The target, a phosphohistidine phosphatase from Actinophytocola: MDRILVVVRHAKSDWQHDLVDEERPLAPRGRREAPLIGPWVAANVGDLDLVVCSTAVRTRETLALSGLAAATTRFDERVYAAAYQDLMSVLDEVPDDVARTAVIGHNPGLSDLVRVLTNEPVELKTAAVAVLTWRGGWPDVWSRRASLVSHATLRG

The starting design, a 65-residue minibinder: QSEAEREERIRLLFRIRDLARVLTRANADPRIVERVKEKGARAPRLSIAELKALLDEFKREAERI

Predicted complex (target, then binder):
């Protein structure tokens, strides 16, 4: 069975508040661009089985505004500011009956993950989406043999 | 303004510590991690102007997160 991983970097965040990093919200530009994500994913991927979202405010707001549709959504603190190895561990735990998963998170871990899994020199900007696929199960992320199907940076 | 300055200093140090933690968590490059840890450890000895500059430096690096 083919697996599809949709990698989403949160939309543009705001630095104008005196907040700890995890609590930083989206900037006005990010709030305008986040809604572009769901329609793009629907057109290029279709329905999702699972969304795994970082606990940071900016990722939760990105998800809430995105229109992404999934059967199940989980918020996972291991995704917050995660290195790519931690992201692979999270993906390894996805149930076998899940075919299509989105991860909403942060750089550099998300860009590193795409580069490590596909050997493509992708750098994800805010509101970027990358679609990866491989044959096998979720533990096969450790084999690092995914293909990059498509990617886009959503701008409004 | 000296009590306001002490409060400002505490806020700056808290913000710098938060970003140092995030930068060390997020980066695989040990040179970046070591540099961030070293600058964070020196922060309590810095002037307010130097703390503002350090916070700005850490914000620029964290912008990519």
């Amino acid at each position: 069975m083919d697996r599809i991983l949709v990698v989403v970097r949160h939309a543009k965040s705001d630095w104008q508040h005196d907040l700890v990093d995890e609590e930083r919200p989206l900037a006005p530009r990010g709030r305008r661009e986040a809604p572009l994500i769901g329609p793009w994913v629907a057109a290029n991927v279709g329905d999702l089985d699972l969304v795994v979202c970082s606990t940071a405010v900016r990722t939760r707001e990105t998800l809430a505004l995105s229109g992404l549709a999934a059967a199940t959504t989980r918020f996972d603190e291991r995704v917050y500011a995660a290195a790519y190895q931690d992201l692979m561990s999270v993906l390894d735990e996805v149930p076998d009956d899940v075919a299509r998963t989105a991860v909403i998170g942060h750089n550099p871990g998300l860009s590193d993950l795409v580069r490590v899994l596909t050997n493509e020199p992708v750098e994800l900007k805010t509101a970027a989406v990358a679609v990866l696929t491989w044959r096998g199960g979720w533990p096969d992320v450790w084999s690092r043999r995914a293909s990059l199907v498509s990617h886009a940076t959503l701008r409004g | 303004q000296s009590e306001a300055e002490r409060e400002e200093r505490i806020r700056l140090l808290f913000r710098i510590r938060d970003l140092a933690r995030v930068l060390t968590r997020a980066n695989a490059d040990p040179r970046i991690v070591e540099r961030v840890k070293e600058k964070g450890a020196r922060a309590p000895r810095l002037s307010i102007a130097e703390l503002k500059a350090l916070l700005d430096e850490f914000k620029r690096e964290a912008e990519r997160i």

The site is built largely from target loops. The binder's first helix runs past target D18, V20 and D21 toward Y80 and A81, its third helix rests against target W15, and its C-terminus lies beside target R9, H10, H106 and N107. All structures and binding effects described here are computed, and none has been tested experimentally. Each variant is compared with the baseline, the best design up to that point.

Changing E to D at position 63 gives a much better predicted binder, which becomes the baseline. The glutamate, in the third helix, only grazes target R9 and W15. The aspartate forms a salt bridge with target K12, hydrogen-bonds to and packs against target W15, and reaches target R9 through its backbone. Binder L19 also comes to rest on that tryptophan. The shorter side chain probably holds the carboxylate where it suits both partners.

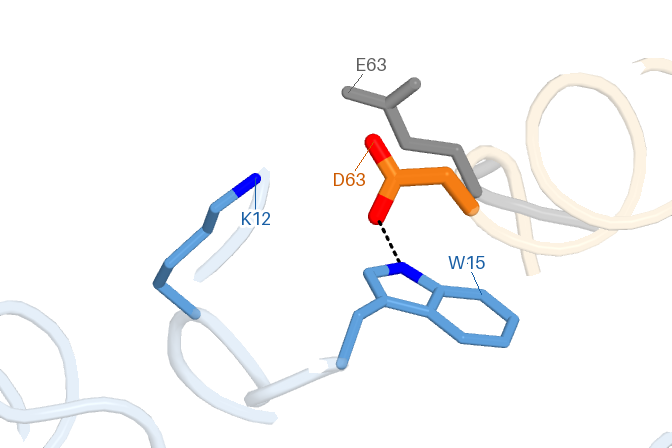
E to D at position 63 near target K12 and W15, with the old side chain gray, the new one orange and target residues blue. Only one of the repeated predictions is pictured each time, with dashes for its possible hydrogen bonds; the text counts only contacts that most of the models share.

With A to V at position 28 and K to R at position 52, the predicted effect is positive, and both are kept. Neither position, one in a loop and one in the third helix, touches the target steadily before or after, so the contacts leave the gain unexplained.

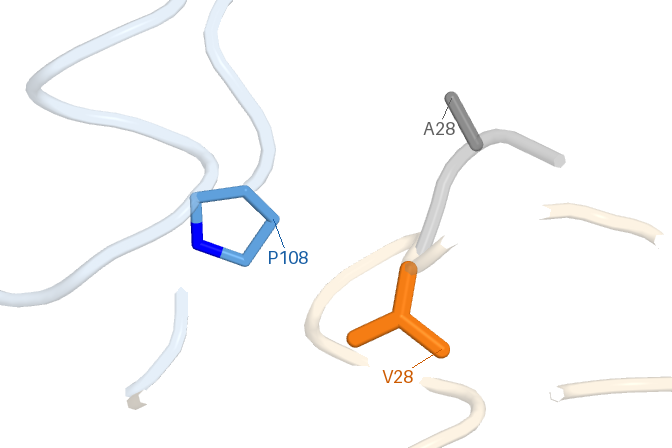
A to V at position 28 near target P108, with the old binder laid onto the new pose.

R to K at position 64 leaves predicted binding about the same, and the baseline stands. Both residues hydrogen-bond to target R9 through their backbone, which either side chain allows.

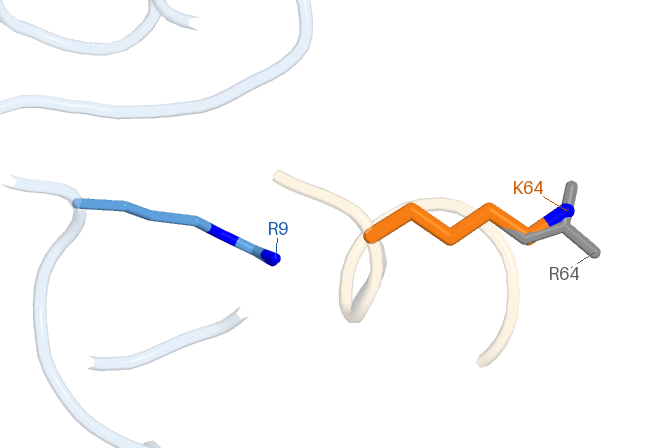
R to K at position 64 beside target R9.

The next variant combines R to M at position 11, V to A at position 22, K to Q at position 59 and A to L at position 62. It is a much poorer predicted binder, with no reliable placement on the target. In the baseline, binder V22 packs against target D21, and binder K59 and A62 against target W15. Reshaping both patches may spoil the fit, but no single change can be blamed.

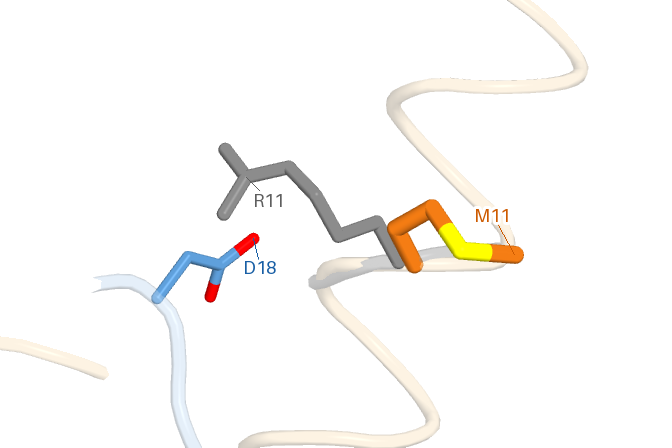
R to M at position 11 near target D18, with the variant laid onto the baseline pose.

For R to K at position 25, V to S at position 28, A to V at position 62 and D to E at position 63, the predicted effect is strongly negative. Binder R25 hydrogen-bonds to the backbone of target E77 and Y80 and packs on target A81. Lysine, lacking arginine's broad, forked tip, keeps only the bond to Y80. Binder V62 still packs on target W15, while E63 keeps the polar contacts there but loses the packing. Either loss could contribute.

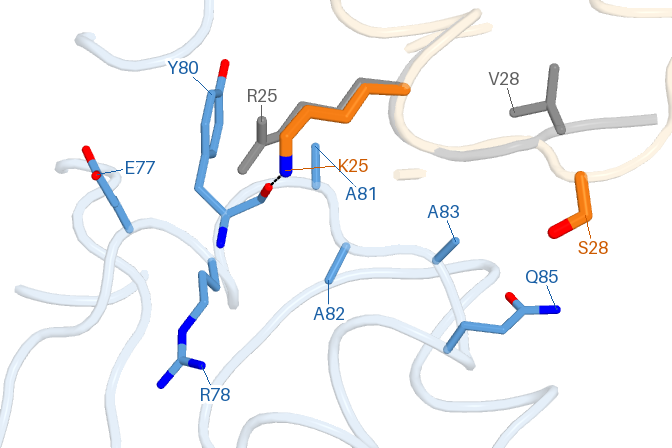
R to K at position 25 and V to S at position 28 near target E77, Y80, A81 and A83.

R to K at position 21 with D to T at position 63 also makes a much poorer predicted binder. Position 21 gives up only a faint contact with target Y80. The uncharged threonine loses the salt bridge to target K12 and the contacts with target W15, making it the likelier cause.

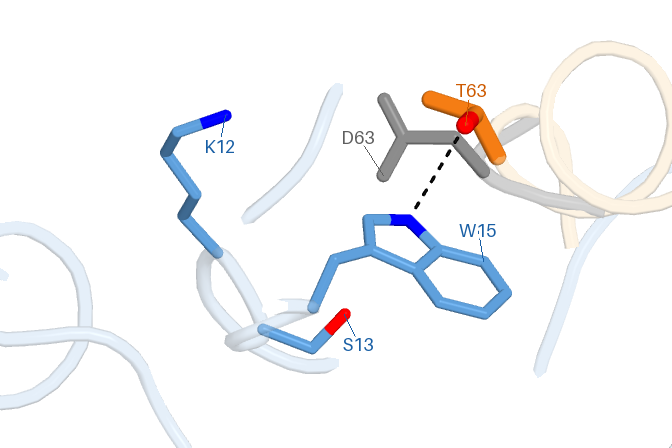
D to T at position 63 near target K12, S13 and W15.

A to Y at position 26 and V to I at position 28 have a strongly negative predicted effect, and the modeled placement becomes uncertain. Binder A26 packs against target A81, where a tyrosine ring may not fit, although the isoleucine could share the blame.

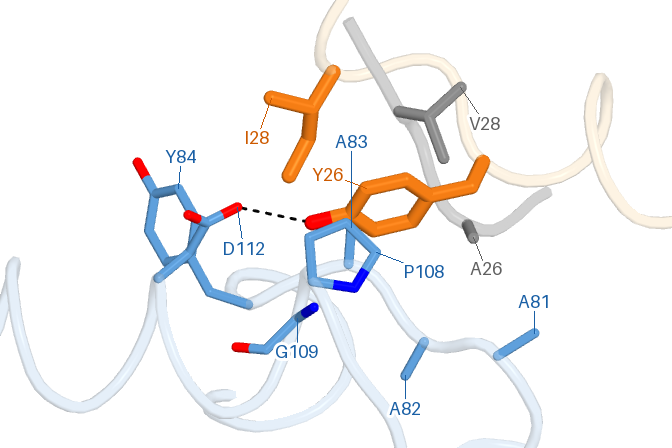
A to Y at position 26 and V to I at position 28 near target A81, A82 and P108.

A variant with R to Y at position 11, F to I at position 14, D to W at position 63 and I to F at position 65 is a far poorer predicted binder, without a dependable pose. In the baseline, the terminal I65 packs against target H106 and hydrogen-bonds through its backbone to target H10 and N107. Aromatic rings at 63 and 65 could crowd this region, and tryptophan cannot replace the aspartate's charge.

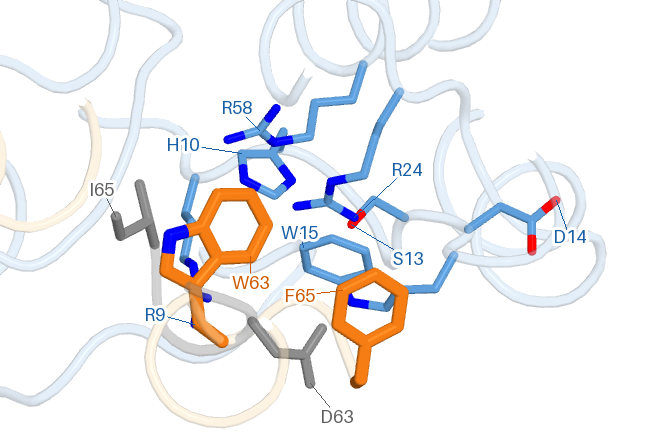
I to F at position 65 and D to W at position 63 near target R9, H10 and W15, with the variant laid onto the baseline pose.

The predicted effect of R to K at position 11 and L to Y at position 19 is strongly negative, again leaving no trustworthy pose. Binder R11 only brushes target D18, whereas binder L19 packs against target W15 and D21. The larger, more polar tyrosine may be hard to accommodate there.

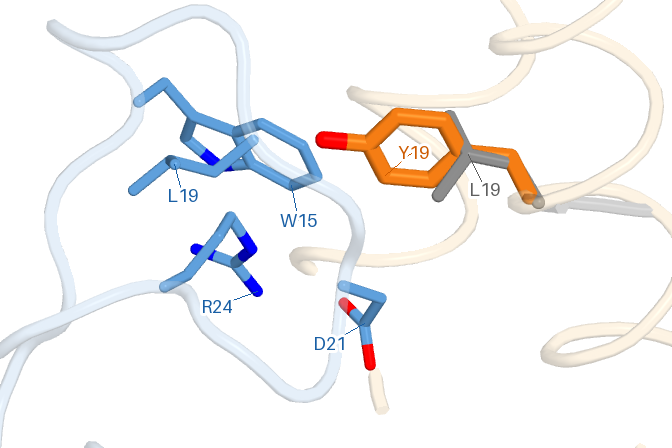
L to Y at position 19 near target W15 and D21, with the variant laid onto the baseline pose.

F to R at position 14 has an essentially neutral predicted effect and is not kept. Packing against target V20 gives way to a hydrogen bond with the backbone of target D18, and binder A26 loses touch with target A81. The gain and losses seem to balance.

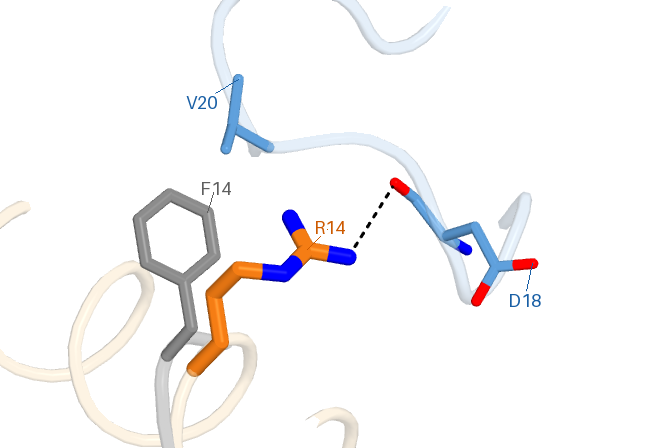
F to R at position 14 beside target D18 and V20.

D to E at position 63 with R to K at position 64 yields a much poorer predicted binder. The glutamate retains the salt bridge to target K12 and packs on target W15, but its hydrogen bond to W15 disappears, as does the bond from binder I65 to target H10. Because the lysine was neutral alone, the glutamate is the probable cause. It can reach the same partners as aspartate, but apparently fits them less well.

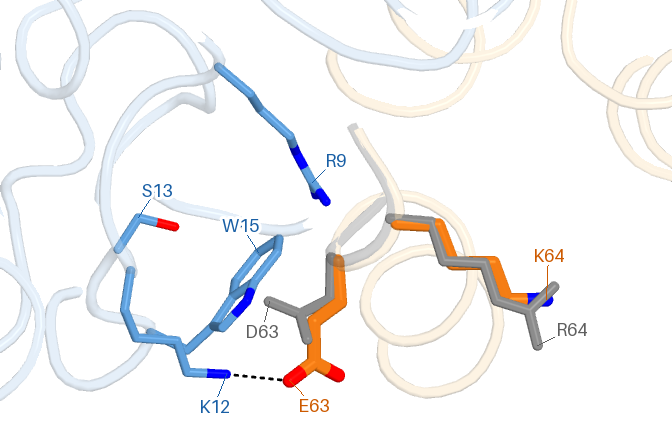
D to E at position 63 and R to K at position 64 near target R9, K12 and W15.

Together, F to H at position 14, R to Q at position 25, V to E at position 28 and K to E at position 59 have a strongly negative predicted effect, with no convincing pose. Side chains that met target V20, Y80 and W15 are all replaced, and the added negative charge may also be unwelcome. These effects cannot be separated.

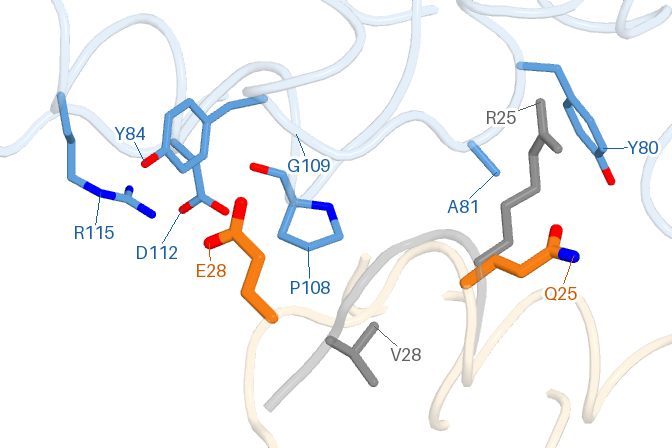
R to Q at position 25 and V to E at position 28 near target Y80, A81, P108 and D112, with the variant laid onto the baseline pose.

Q to M at position 1 produces a poorer predicted binder. Neither residue makes steady contact with the target, so the interface offers no explanation.

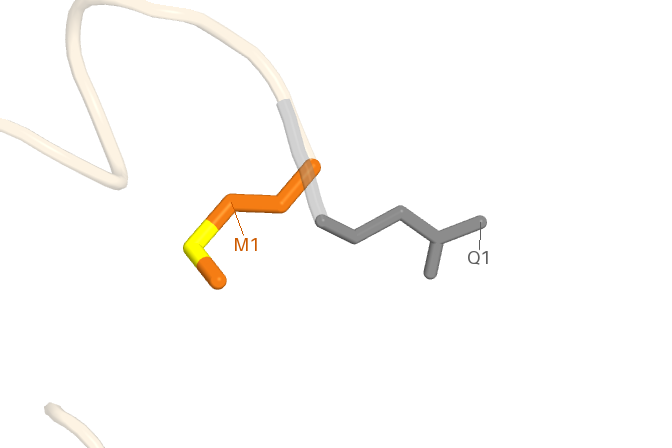
Q to M at position 1, with no target residue close enough to draw.

R to L at position 15, G to A at position 40 and R to K at position 64 give a better predicted binder, and all three enter the baseline. Leucine keeps the packing against target D18 but gives up the salt bridge, which therefore seems dispensable. Binder K64 preserves the backbone bond to target R9. Alanine, away from the interface, may steady the second helix, since it favors helices more than glycine does. Which change helps is unresolved.

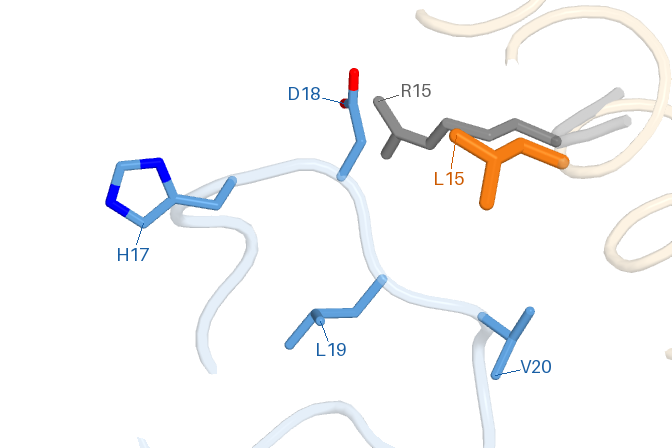
R to L at position 15 near target D18, L19 and V20.

With R to Y at position 17, K to E at position 37 and K to E at position 64, the predicted effect is strongly negative. Positions 17 and 37 have no steady target contact, and binder E64 keeps its backbone bond to target R9. Yet binder L19, V28 and I65 lose their baseline contacts with target W15, P108 and R9, respectively. The drop in positive charge may shift the binder as a whole.

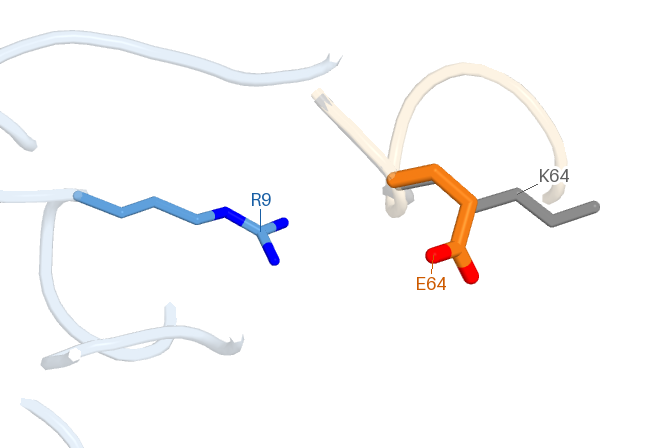
K to E at position 64 beside target R9.

The variant carrying I to E at position 10, K to G at position 39, R to K at position 45 and S to T at position 47 is a better predicted binder and becomes the baseline. None of these positions contacts the target steadily, so any benefit is presumably indirect.

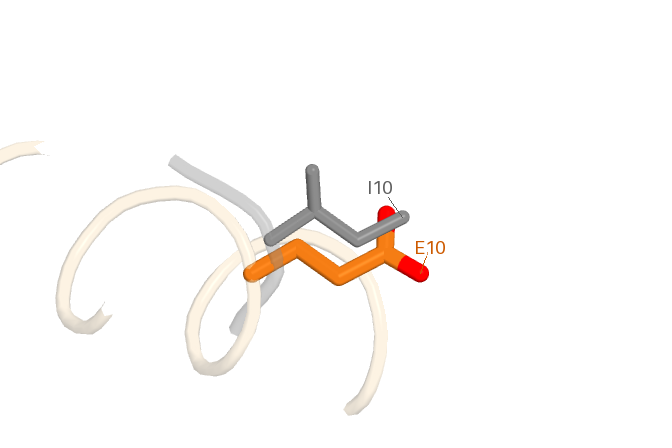
I to E at position 10, with no target residue close enough to draw.

F to I at position 14 with K to E at position 59 makes a much poorer predicted binder that has no reliable pose. In this baseline, binder K59 packs on target W15 and forms a salt bridge with target D18, which a glutamate would be expected to repel. Replacing the ring that rests on target V20 may add to the damage.

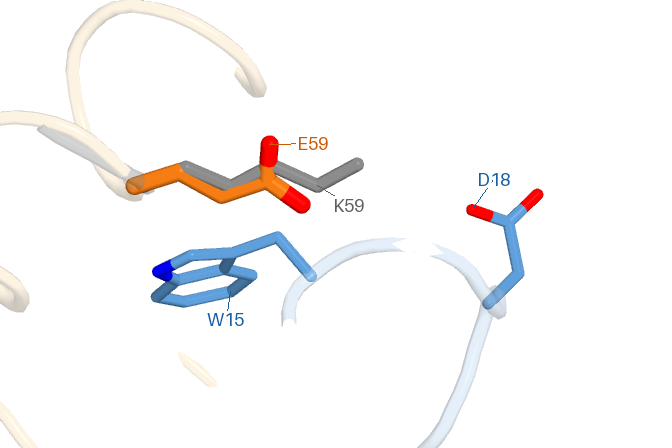
K to E at position 59 near target W15 and D18, with the variant laid onto the baseline pose.

The best design overall, a much better predicted binder than the start and one with a confidently modeled interface, is: QSEAEREERERLLFLIRDLARVLTRANVDPRIVERVKEGAARAPKLTIAELRALLDEFKREADKI

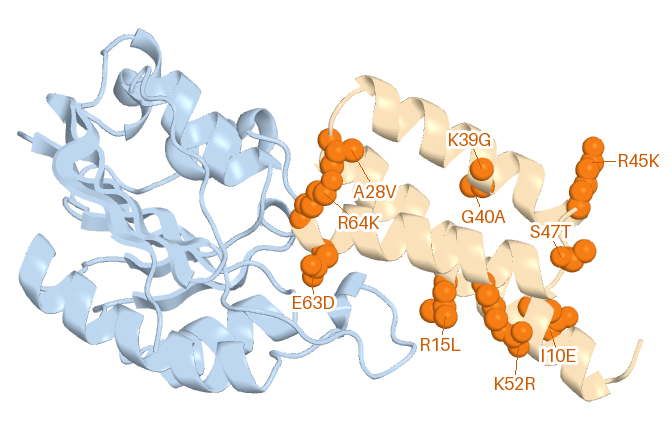
The final complex, with the target pale blue, the binder pale orange and side chains that differ from the start as orange spheres.

Against this target, the predictions most clearly favor aspartate at binder position 63, engaging target K12 and W15. They also favor designs that surround that tryptophan with binder L19, K59 and a small A62, while binder R11 and K59 pair with target D18. Along the first helix, the favored design has arginine at 25 for the backbone of target E77 and Y80, alanine at 26 against target A81, and nonpolar residues at 14, 15 and 22, although arginine is tolerated at 14. Binder V28 rests on target P108. At the C-terminus, either lysine or arginine serves at 64, and binder I65 packs on target H106 while its backbone bonds to target R9, H10 and N107.

The predictions disfavor replacing the aspartate at 63, even with glutamate. They also argue against aromatic bulk at 19, 26 or 65, shorter side chains at 25, and negative charge at 59 or 64, though these warnings all come from variants with several changes.